The binder covers a patch of a DUF61 family protein from Thermoprotei, made up of an exposed β-strand edge, the loop leading into it and the helical surface alongside. Every structure and binding effect described here comes from computation, and none has been measured in a laboratory.

Target sequence: MSLANLRPDTSEHSRLLNIYRSISLESIIRFIPFIHEFELLDESLARCLIELPHPRKPYELLKMPTIIKKYISGTSLIIELSNMADDYLNEDLSTIMEIGYVNIKIIMSVKGNAVCLQEKLNCKSKDLCDYLGNEFLRALSTITEYKLESSFMG

Starting design, a 64-residue minibinder: SIQEKFDKLVELLSEKGLTFIIYQRDDVIVILLPESYDKELIDEVIKEAKEIFPEVKIKRFKRQ

Computed backbone of the complex, before any changes:
Amino acid sequence: MSLANLRPDTSEHSRLLNIYRSISLESIIRFIPFIHEFELLDESLARCLIELPHPRKPYELLKMPTIIKKYISGTSLIIELSNMADDYLNEDLSTIMEIGYVNIKIIMSVKGNAVCLQEKLNCKSKDLCDYLGNEFLRALSTITEYKLESSFMG
Amino acid sequence: SIQEKFDKLVELLSEKGLTFIIYQRDDVIVILLPESYDKELIDEVIKEAKEIFPEVKIKRFKRQ
Repeated sequence: MSLANLRPDTSEHSRLLNIYRSISLESIIRFIPFIHEFELLDESLARCLIELPHPRKPYELLKMPTIIKKYISGTSLIIELSNMADDYLNEDLSTIMEIGYVNIKIIMSVKGNAVCLQEKLNCKSKDLCDYLGNEFLRALSTITEYKLESSFMG
Repeated sequence: SIQEKFDKLVELLSEKGLTFIIYQRDDVIVILLPESYDKELIDEVIKEAKEIFPEVKIKRFKRQ
């Protein structure tokens, strides 16, 4: 009975899982307008340079080196952006001293017939974190919409 | 709690057999439904979803 559920509900769940797991880190990064430069270290890890208008200094750019990770936790796919660089970044702590820590995590999962995106923000500056989080979440939801459309179109 | 609202919304739409995207940050929940679903079904979903969480935002996406 091995095909106990190759049936509709098993097939749909598997289809949705394949969709969200097919989202590459590079495609996510390319959908985010504030990432100026990036270096893909492997399929789950990237160094990125974020450039935004400085929130408190007119005519200056906020340049923030970050790490973006994509990993599995249980049945969820986690996309995490952080400027806390224990692995790579820190040659220069001036950005962290100036604007504080930034951690944005999006938990992607399939529950029932839903692709779920739940975002957790942990930042010193709420305004900056809200902006980055909105754009990050918007990018992922847009990619998910595209993937779902492509799969759904027969 | 917001998590309870989220879970109830997922359950509601799943029981209707819909495939959808739902995202949440802080106290904001947005449901994205394909425009290919019947308008009557979408209107029913909007009404029932707002009974669970009046502030829920419901948007549609074109497959186009």

The binder's first strand pairs with the target through backbone hydrogen bonds from F20, I22 and Q24 to target N113, V115, L117 and E119. On one side of this shared sheet, the binder's first helix lies over target K111, C116 and Q118. On the other, binder I21, Y23 and R25 face the target's helices.

## Round 1: S14N

S14N, in the binder's first helix, is predicted to boost binding. Serine hydrogen-bonds to the backbone of target N113. Asparagine keeps that bond, reaches the backbone of target K111 and rests against G112. Its longer amide side chain probably suits the loop's exposed backbone, and the mutation is carried forward.

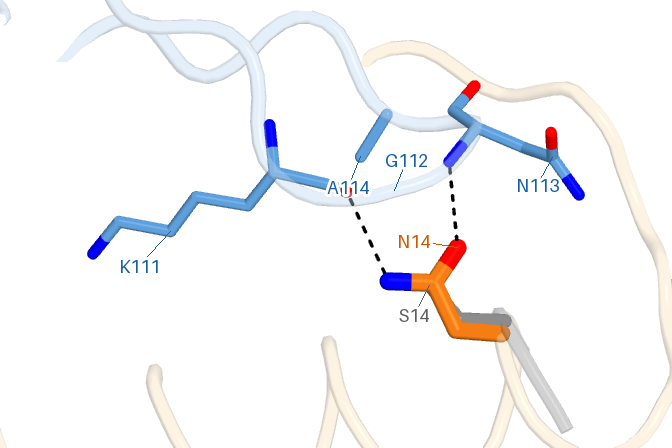
S14N beside target K111, G112, N113 and A114, with the old side chain gray, the new one orange and target residues blue. In every panel, a dashed line is a polar contact in that particular model; a bond that most other predictions lack is treated as absent in the text.

## Round 2: R63F

Near the binder's C-terminus, R63F is computed to be unfavorable. Arginine lies against target L148, whereas phenylalanine contacts E149 and M153. A nonpolar ring may suit this glutamate-rich surface less well than a positive charge does. R63 stays.

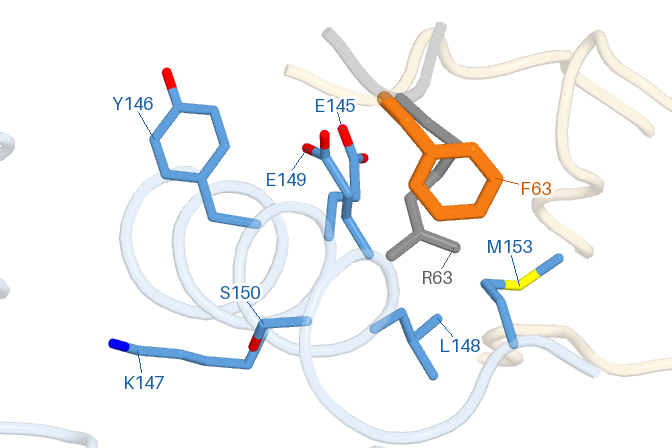
R63F near target E145, L148, E149 and M153.

## Round 3: R25M

R25M, in the pairing strand, is predicted to diminish binding sharply. Arginine lies along target E119 and L121 and hydrogen-bonds to N134 and the D130 backbone. Methionine only packs against target N134 and L137, and binder Q24 loses its backbone pairing with target E119. This acidic corner appears to need a charged hydrogen-bond donor, so R25 remains.

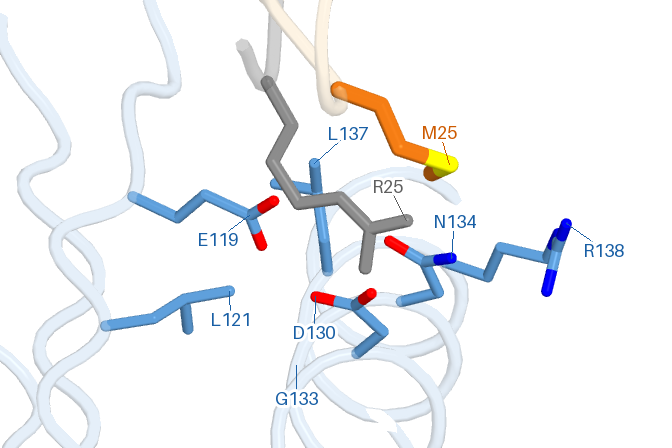
R25M among target E119, L121, D130, N134 and L137.

## Round 4: L18Y

The loop mutation L18Y is computed to be unfavorable and is dropped. Both side chains merely graze target N113. Elsewhere, binder D7 loses a salt bridge to target K111, and binder F20 no longer packs against target A114, so the cost may be indirect.

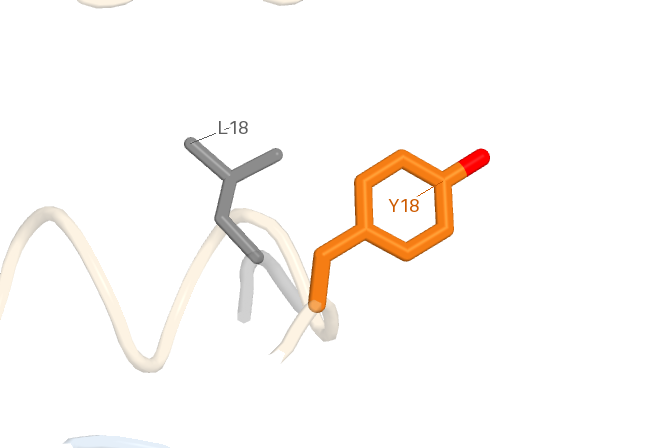
L18Y, with no target residue close enough to be drawn.

## Round 5: I22T

I22T leaves predicted binding about the same. Threonine retains isoleucine's backbone bonds to target V115 and L117 and its packing against C116. Both residues are β-branched and comfortable in a strand, which may explain the tolerance. The best design so far keeps I22.

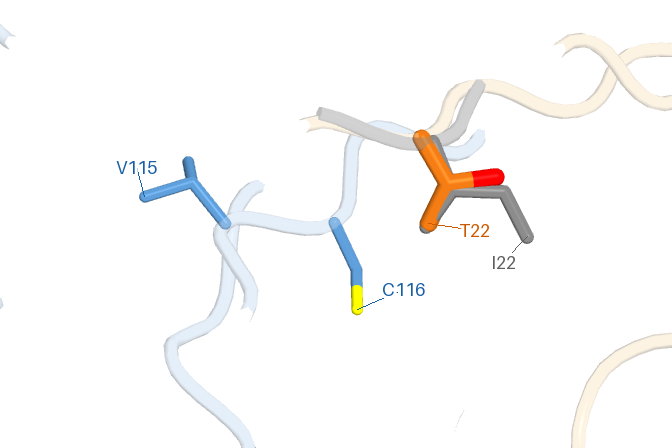
I22T beside target V115 and C116.

## Round 6: N14H

N14H is computed to be strongly unfavorable. Asparagine's bonds to the backbone of target K111 and N113 disappear, and histidine only brushes R7, G112 and N113. The ring is polar but apparently cannot reproduce the amide's geometry. N14 is retained.

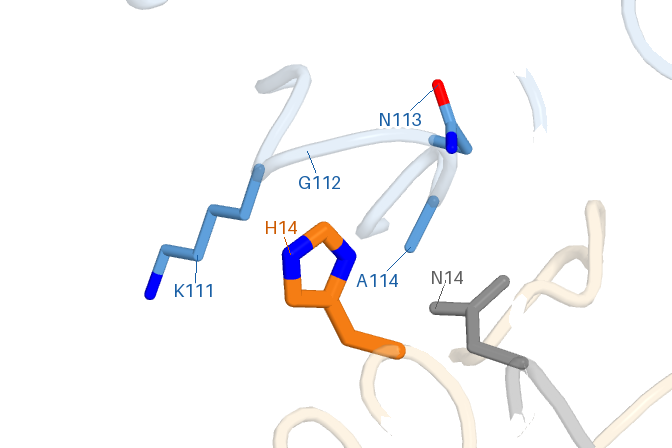
N14H beside target K111, G112, N113 and A114.

## Round 7: L18E

L18E is predicted to diminish binding. Glutamate, like leucine, hardly meets target N113. As with tyrosine, binder D7 and F20 lose their side-chain contacts with target K111 and A114. Leucine stays, and its role may be to hold the binder's own helix and strand in position.

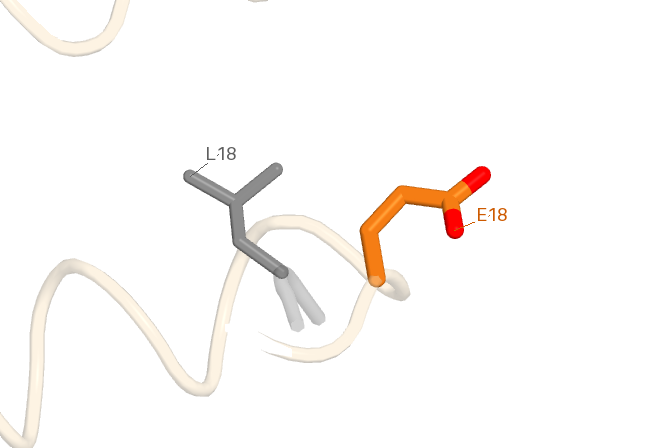
L18E, with no target residue near enough to appear.

## Round 8: T19I and I21E

Together, T19I and I21E are computed to be unfavorable. Loop residue 19 gives up packing against target F152 and only skims N113. Strand residue 21 leaves target T144, E145 and L148 for Y146 and K147, hydrogen-bonding to the K147 backbone. Binder F20 also loses its pairing with target N113. Either mutation could be responsible, and neither is kept.

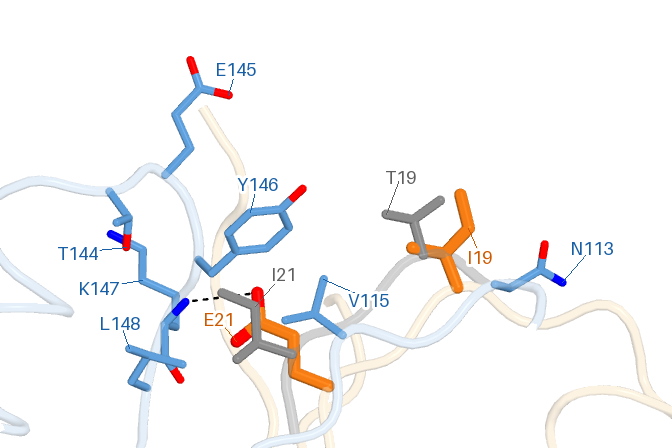
T19I and I21E near target N113, T144, E145, Y146, K147 and L148.

## Round 9: F20M and I21E

The strand mutations F20M and I21E are jointly predicted to diminish binding. Methionine preserves phenylalanine's backbone pairing and its contact with target A114. Glutamate packs against target L117 and S141 and hydrogen-bonds to S141 and T144, but loses isoleucine's contacts with E145 and L148. Burying a charge here is a plausible cost, though this round cannot isolate it. Both are set aside.

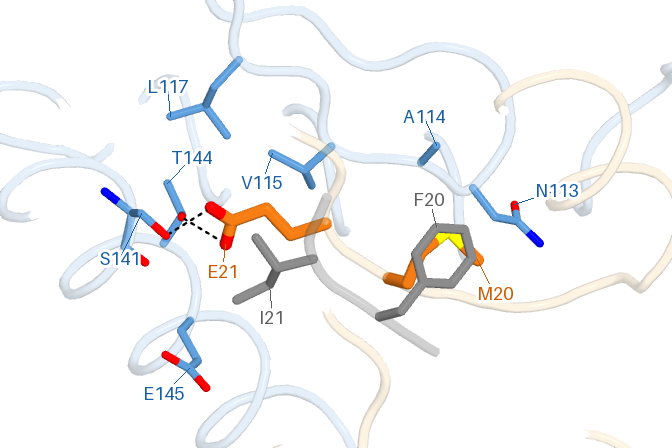
F20M and I21E near target A114, L117, S141, T144 and E145.

## Round 10: R25K

R25K is computed to be roughly neutral. Lysine gives up arginine's contact with target L121 and its bond to the D130 backbone, but keeps the N134 hydrogen bond and forms a salt bridge with D130. Compared with methionine, this suggests that a long, positive side chain is what matters. R25 stays.

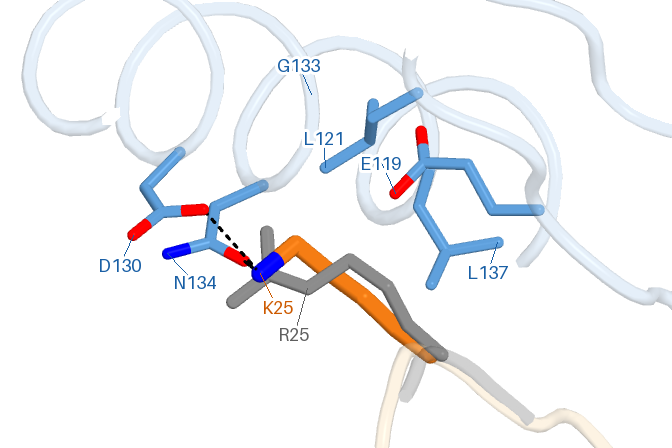
R25K among target E119, L121, D130, N134 and L137.

## Round 11: V10F

In the first helix, V10F is predicted to diminish binding greatly. Valine lightly touches target K111, A114 and C116, while phenylalanine packs against them. However, binder N14 loses its contacts with target K111 and G112, and binder D7 loses its salt bridge. The ring probably wedges the helix away from the target loop, and it is discarded.

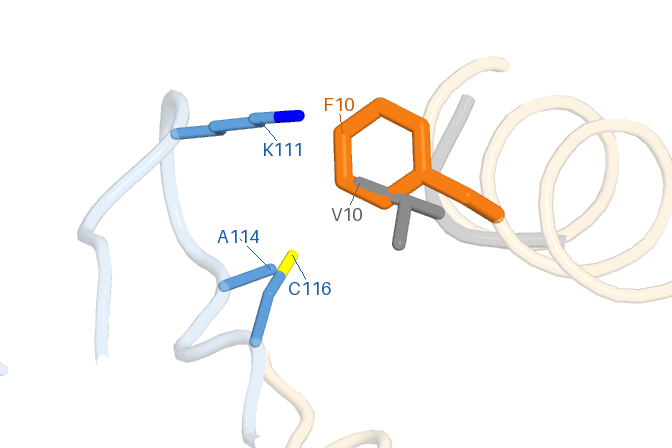
V10F facing target K111, A114 and C116.

## Round 12: Q3Y

Q3Y, near the start of that helix, is computed to be unfavorable. Glutamine hydrogen-bonds to target Q118, which tyrosine scarcely contacts. A flexible amide likely meets another amide more easily than a rigid ring can, and Q3 remains.

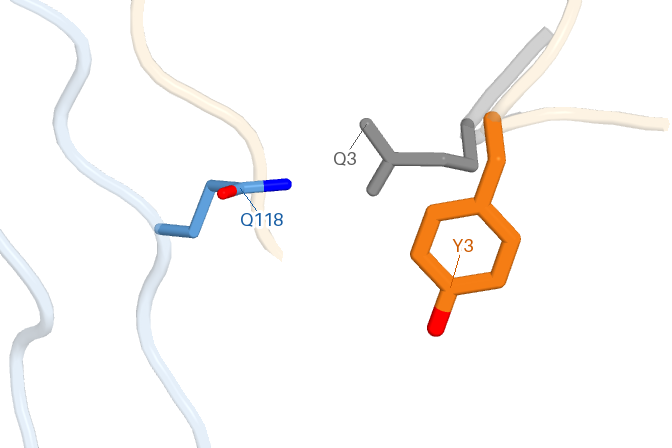
Q3Y beside target Q118.

## Round 13: F6N

A large drop in binding is predicted for F6N. Phenylalanine extends from the helix to cover target C116 and Q118, whereas asparagine makes no lasting contact. Binder Q3 and Q24 also lose their hydrogen bonds to target Q118, suggesting that the ring supports the polar contacts around it. F6 is kept.

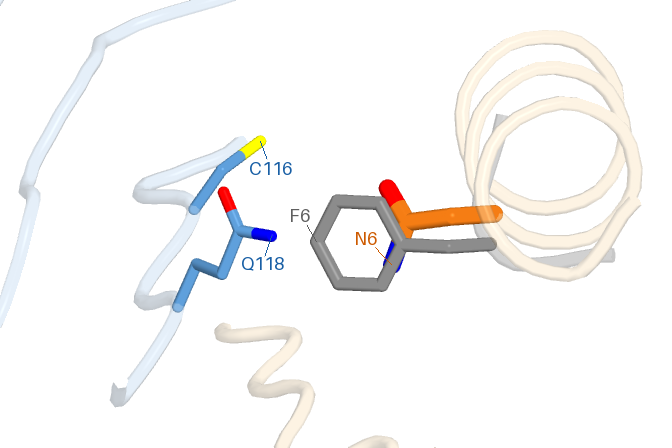
F6N opposite target C116 and Q118.

## Round 14: F20M and E35H

Combined, F20M and E35H are predicted to boost binding. Methionine again matches phenylalanine's contacts with target N113, A114 and V115. Loop residue 35, previously without a stable contact, now grazes target E149. Elsewhere, binder V10 and I21 gain packing against target K111 and L117, respectively, and binder R25 forms a salt bridge with target E119. Removing a negative charge near E149 may help, but the credit cannot be divided. Both mutations are carried forward.

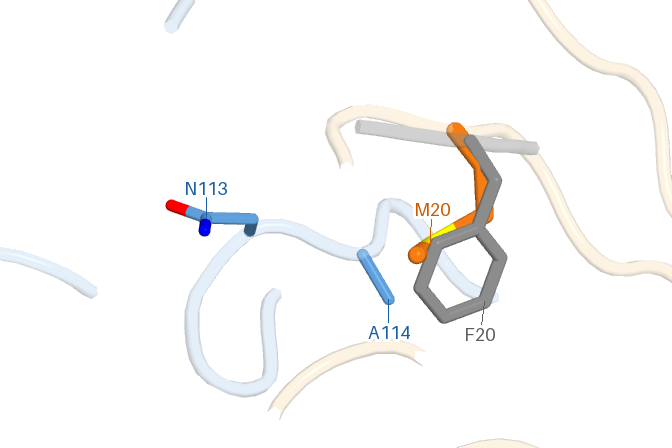
F20M beside target N113 and A114.

## Round 15: F6L and I21T

F6L with I21T is computed to be highly unfavorable. Leucine loses the ring's contacts with target C116 and Q118, and binder Q3 loses its bond to the latter. Threonine retains only target L117, giving up T144, E145 and L148. Smaller side chains probably leave gaps on both faces of the sheet, and neither is adopted.

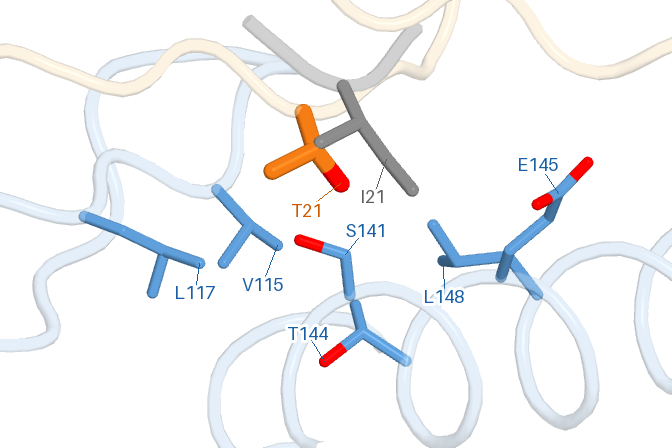
I21T near target L117, T144, E145 and L148.

## Round 16: N14Y and F61Y

N14Y and F61Y together are predicted to diminish binding severely. Y14 still touches target G112, but trades the backbone bonds to K111 and N113 for packing and a backbone bond at R7. Loop residue Y61 keeps target E145 and E149 but loses L148. The losses at position 14 recall N14H, although F61Y may contribute. The pair is dropped.

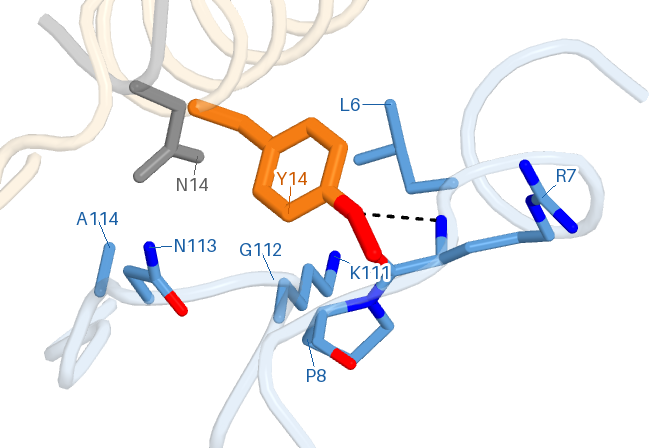
N14Y near target R7, K111, G112 and N113.

## Round 17: K62E

Reversing a loop charge with K62E has little predicted effect on binding. Either residue hydrogen-bonds to target E145 through its own backbone, which probably makes the side chain's charge unimportant. K62 stays.

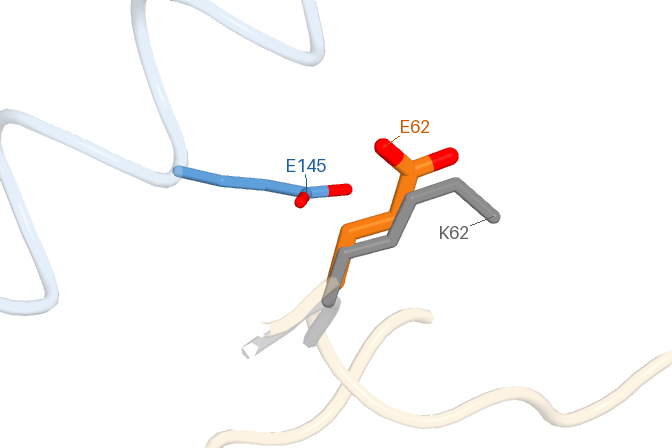
K62E beside target E145.

## Round 18: Y23L

Y23L, in the pairing strand, is computed to be favorable. Tyrosine packs against target L117 and L137, and leucine against L117 and S141. The contacts alone do not explain the gain, though a compact nonpolar side chain may fit better between strand and helix. L23 joins the best design so far.

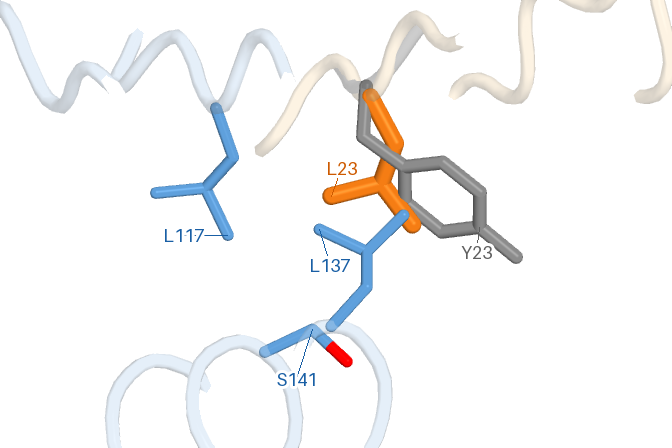
Y23L among target L117, L137 and S141.

## Round 19: K59R and K62P

K59R with K62P is predicted to diminish binding. Neither lysine nor arginine at 59, in the third strand, holds a contact with the target. Proline at 62 removes a positive charge near target R138 but loses the backbone bond to E145. Its lack of a backbone NH is a likely cause, though the mutations are not separated. Neither is kept.

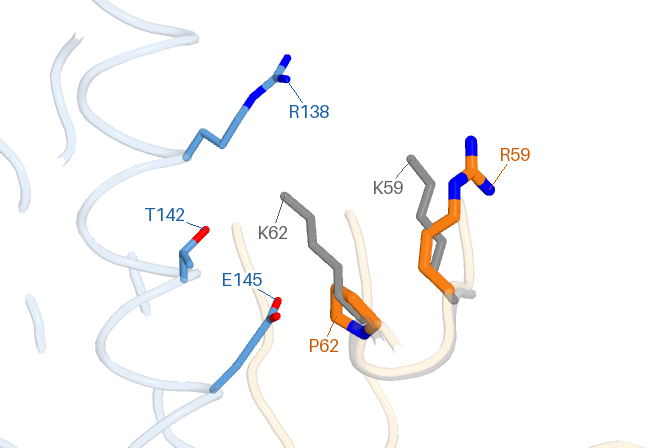
K59R and K62P, with target R138, T142 and E145.

## The resulting design

The best design overall comes from round 18 and carries S14N, F20M, Y23L and E35H. It is predicted to bind far better than the starting design, with a confidently modelled interface.

Final sequence: SIQEKFDKLVELLNEKGLTMIILQRDDVIVILLPHSYDKELIDEVIKEAKEIFPEVKIKRFKRQ

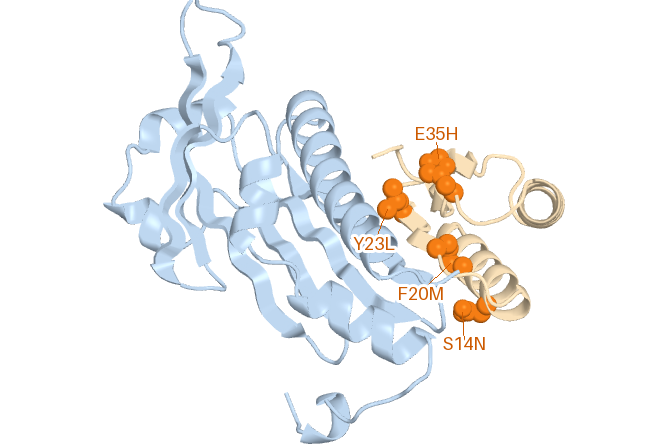
The final complex, with the target pale blue, the binder pale orange and side chains that differ from the start as orange spheres.

## What this target wants

The predictions favor a binder that pairs with the target's strand through the backbone of positions 20, 22 and 24, with some freedom in the side chains at 20 and 22. Facing the target's helices, they favor isoleucine at 21, leucine over tyrosine at 23, and arginine or lysine at 25, beside target E119, D130 and N134.

In the binder's helix, the preferred residues are glutamine at 3 for target Q118, a large aromatic at 6 over target C116, a small side chain at 10, and asparagine at 14 for the backbone of the target loop. Leucine at 18 and arginine at 63 are also worth keeping.

The predictions argue against rings at 3, 10 and 14, a small polar residue at 6, and loss of the positive charge at 25. Glutamate or threonine at 21 and proline at 62 also look risky, though they appear only alongside other mutations.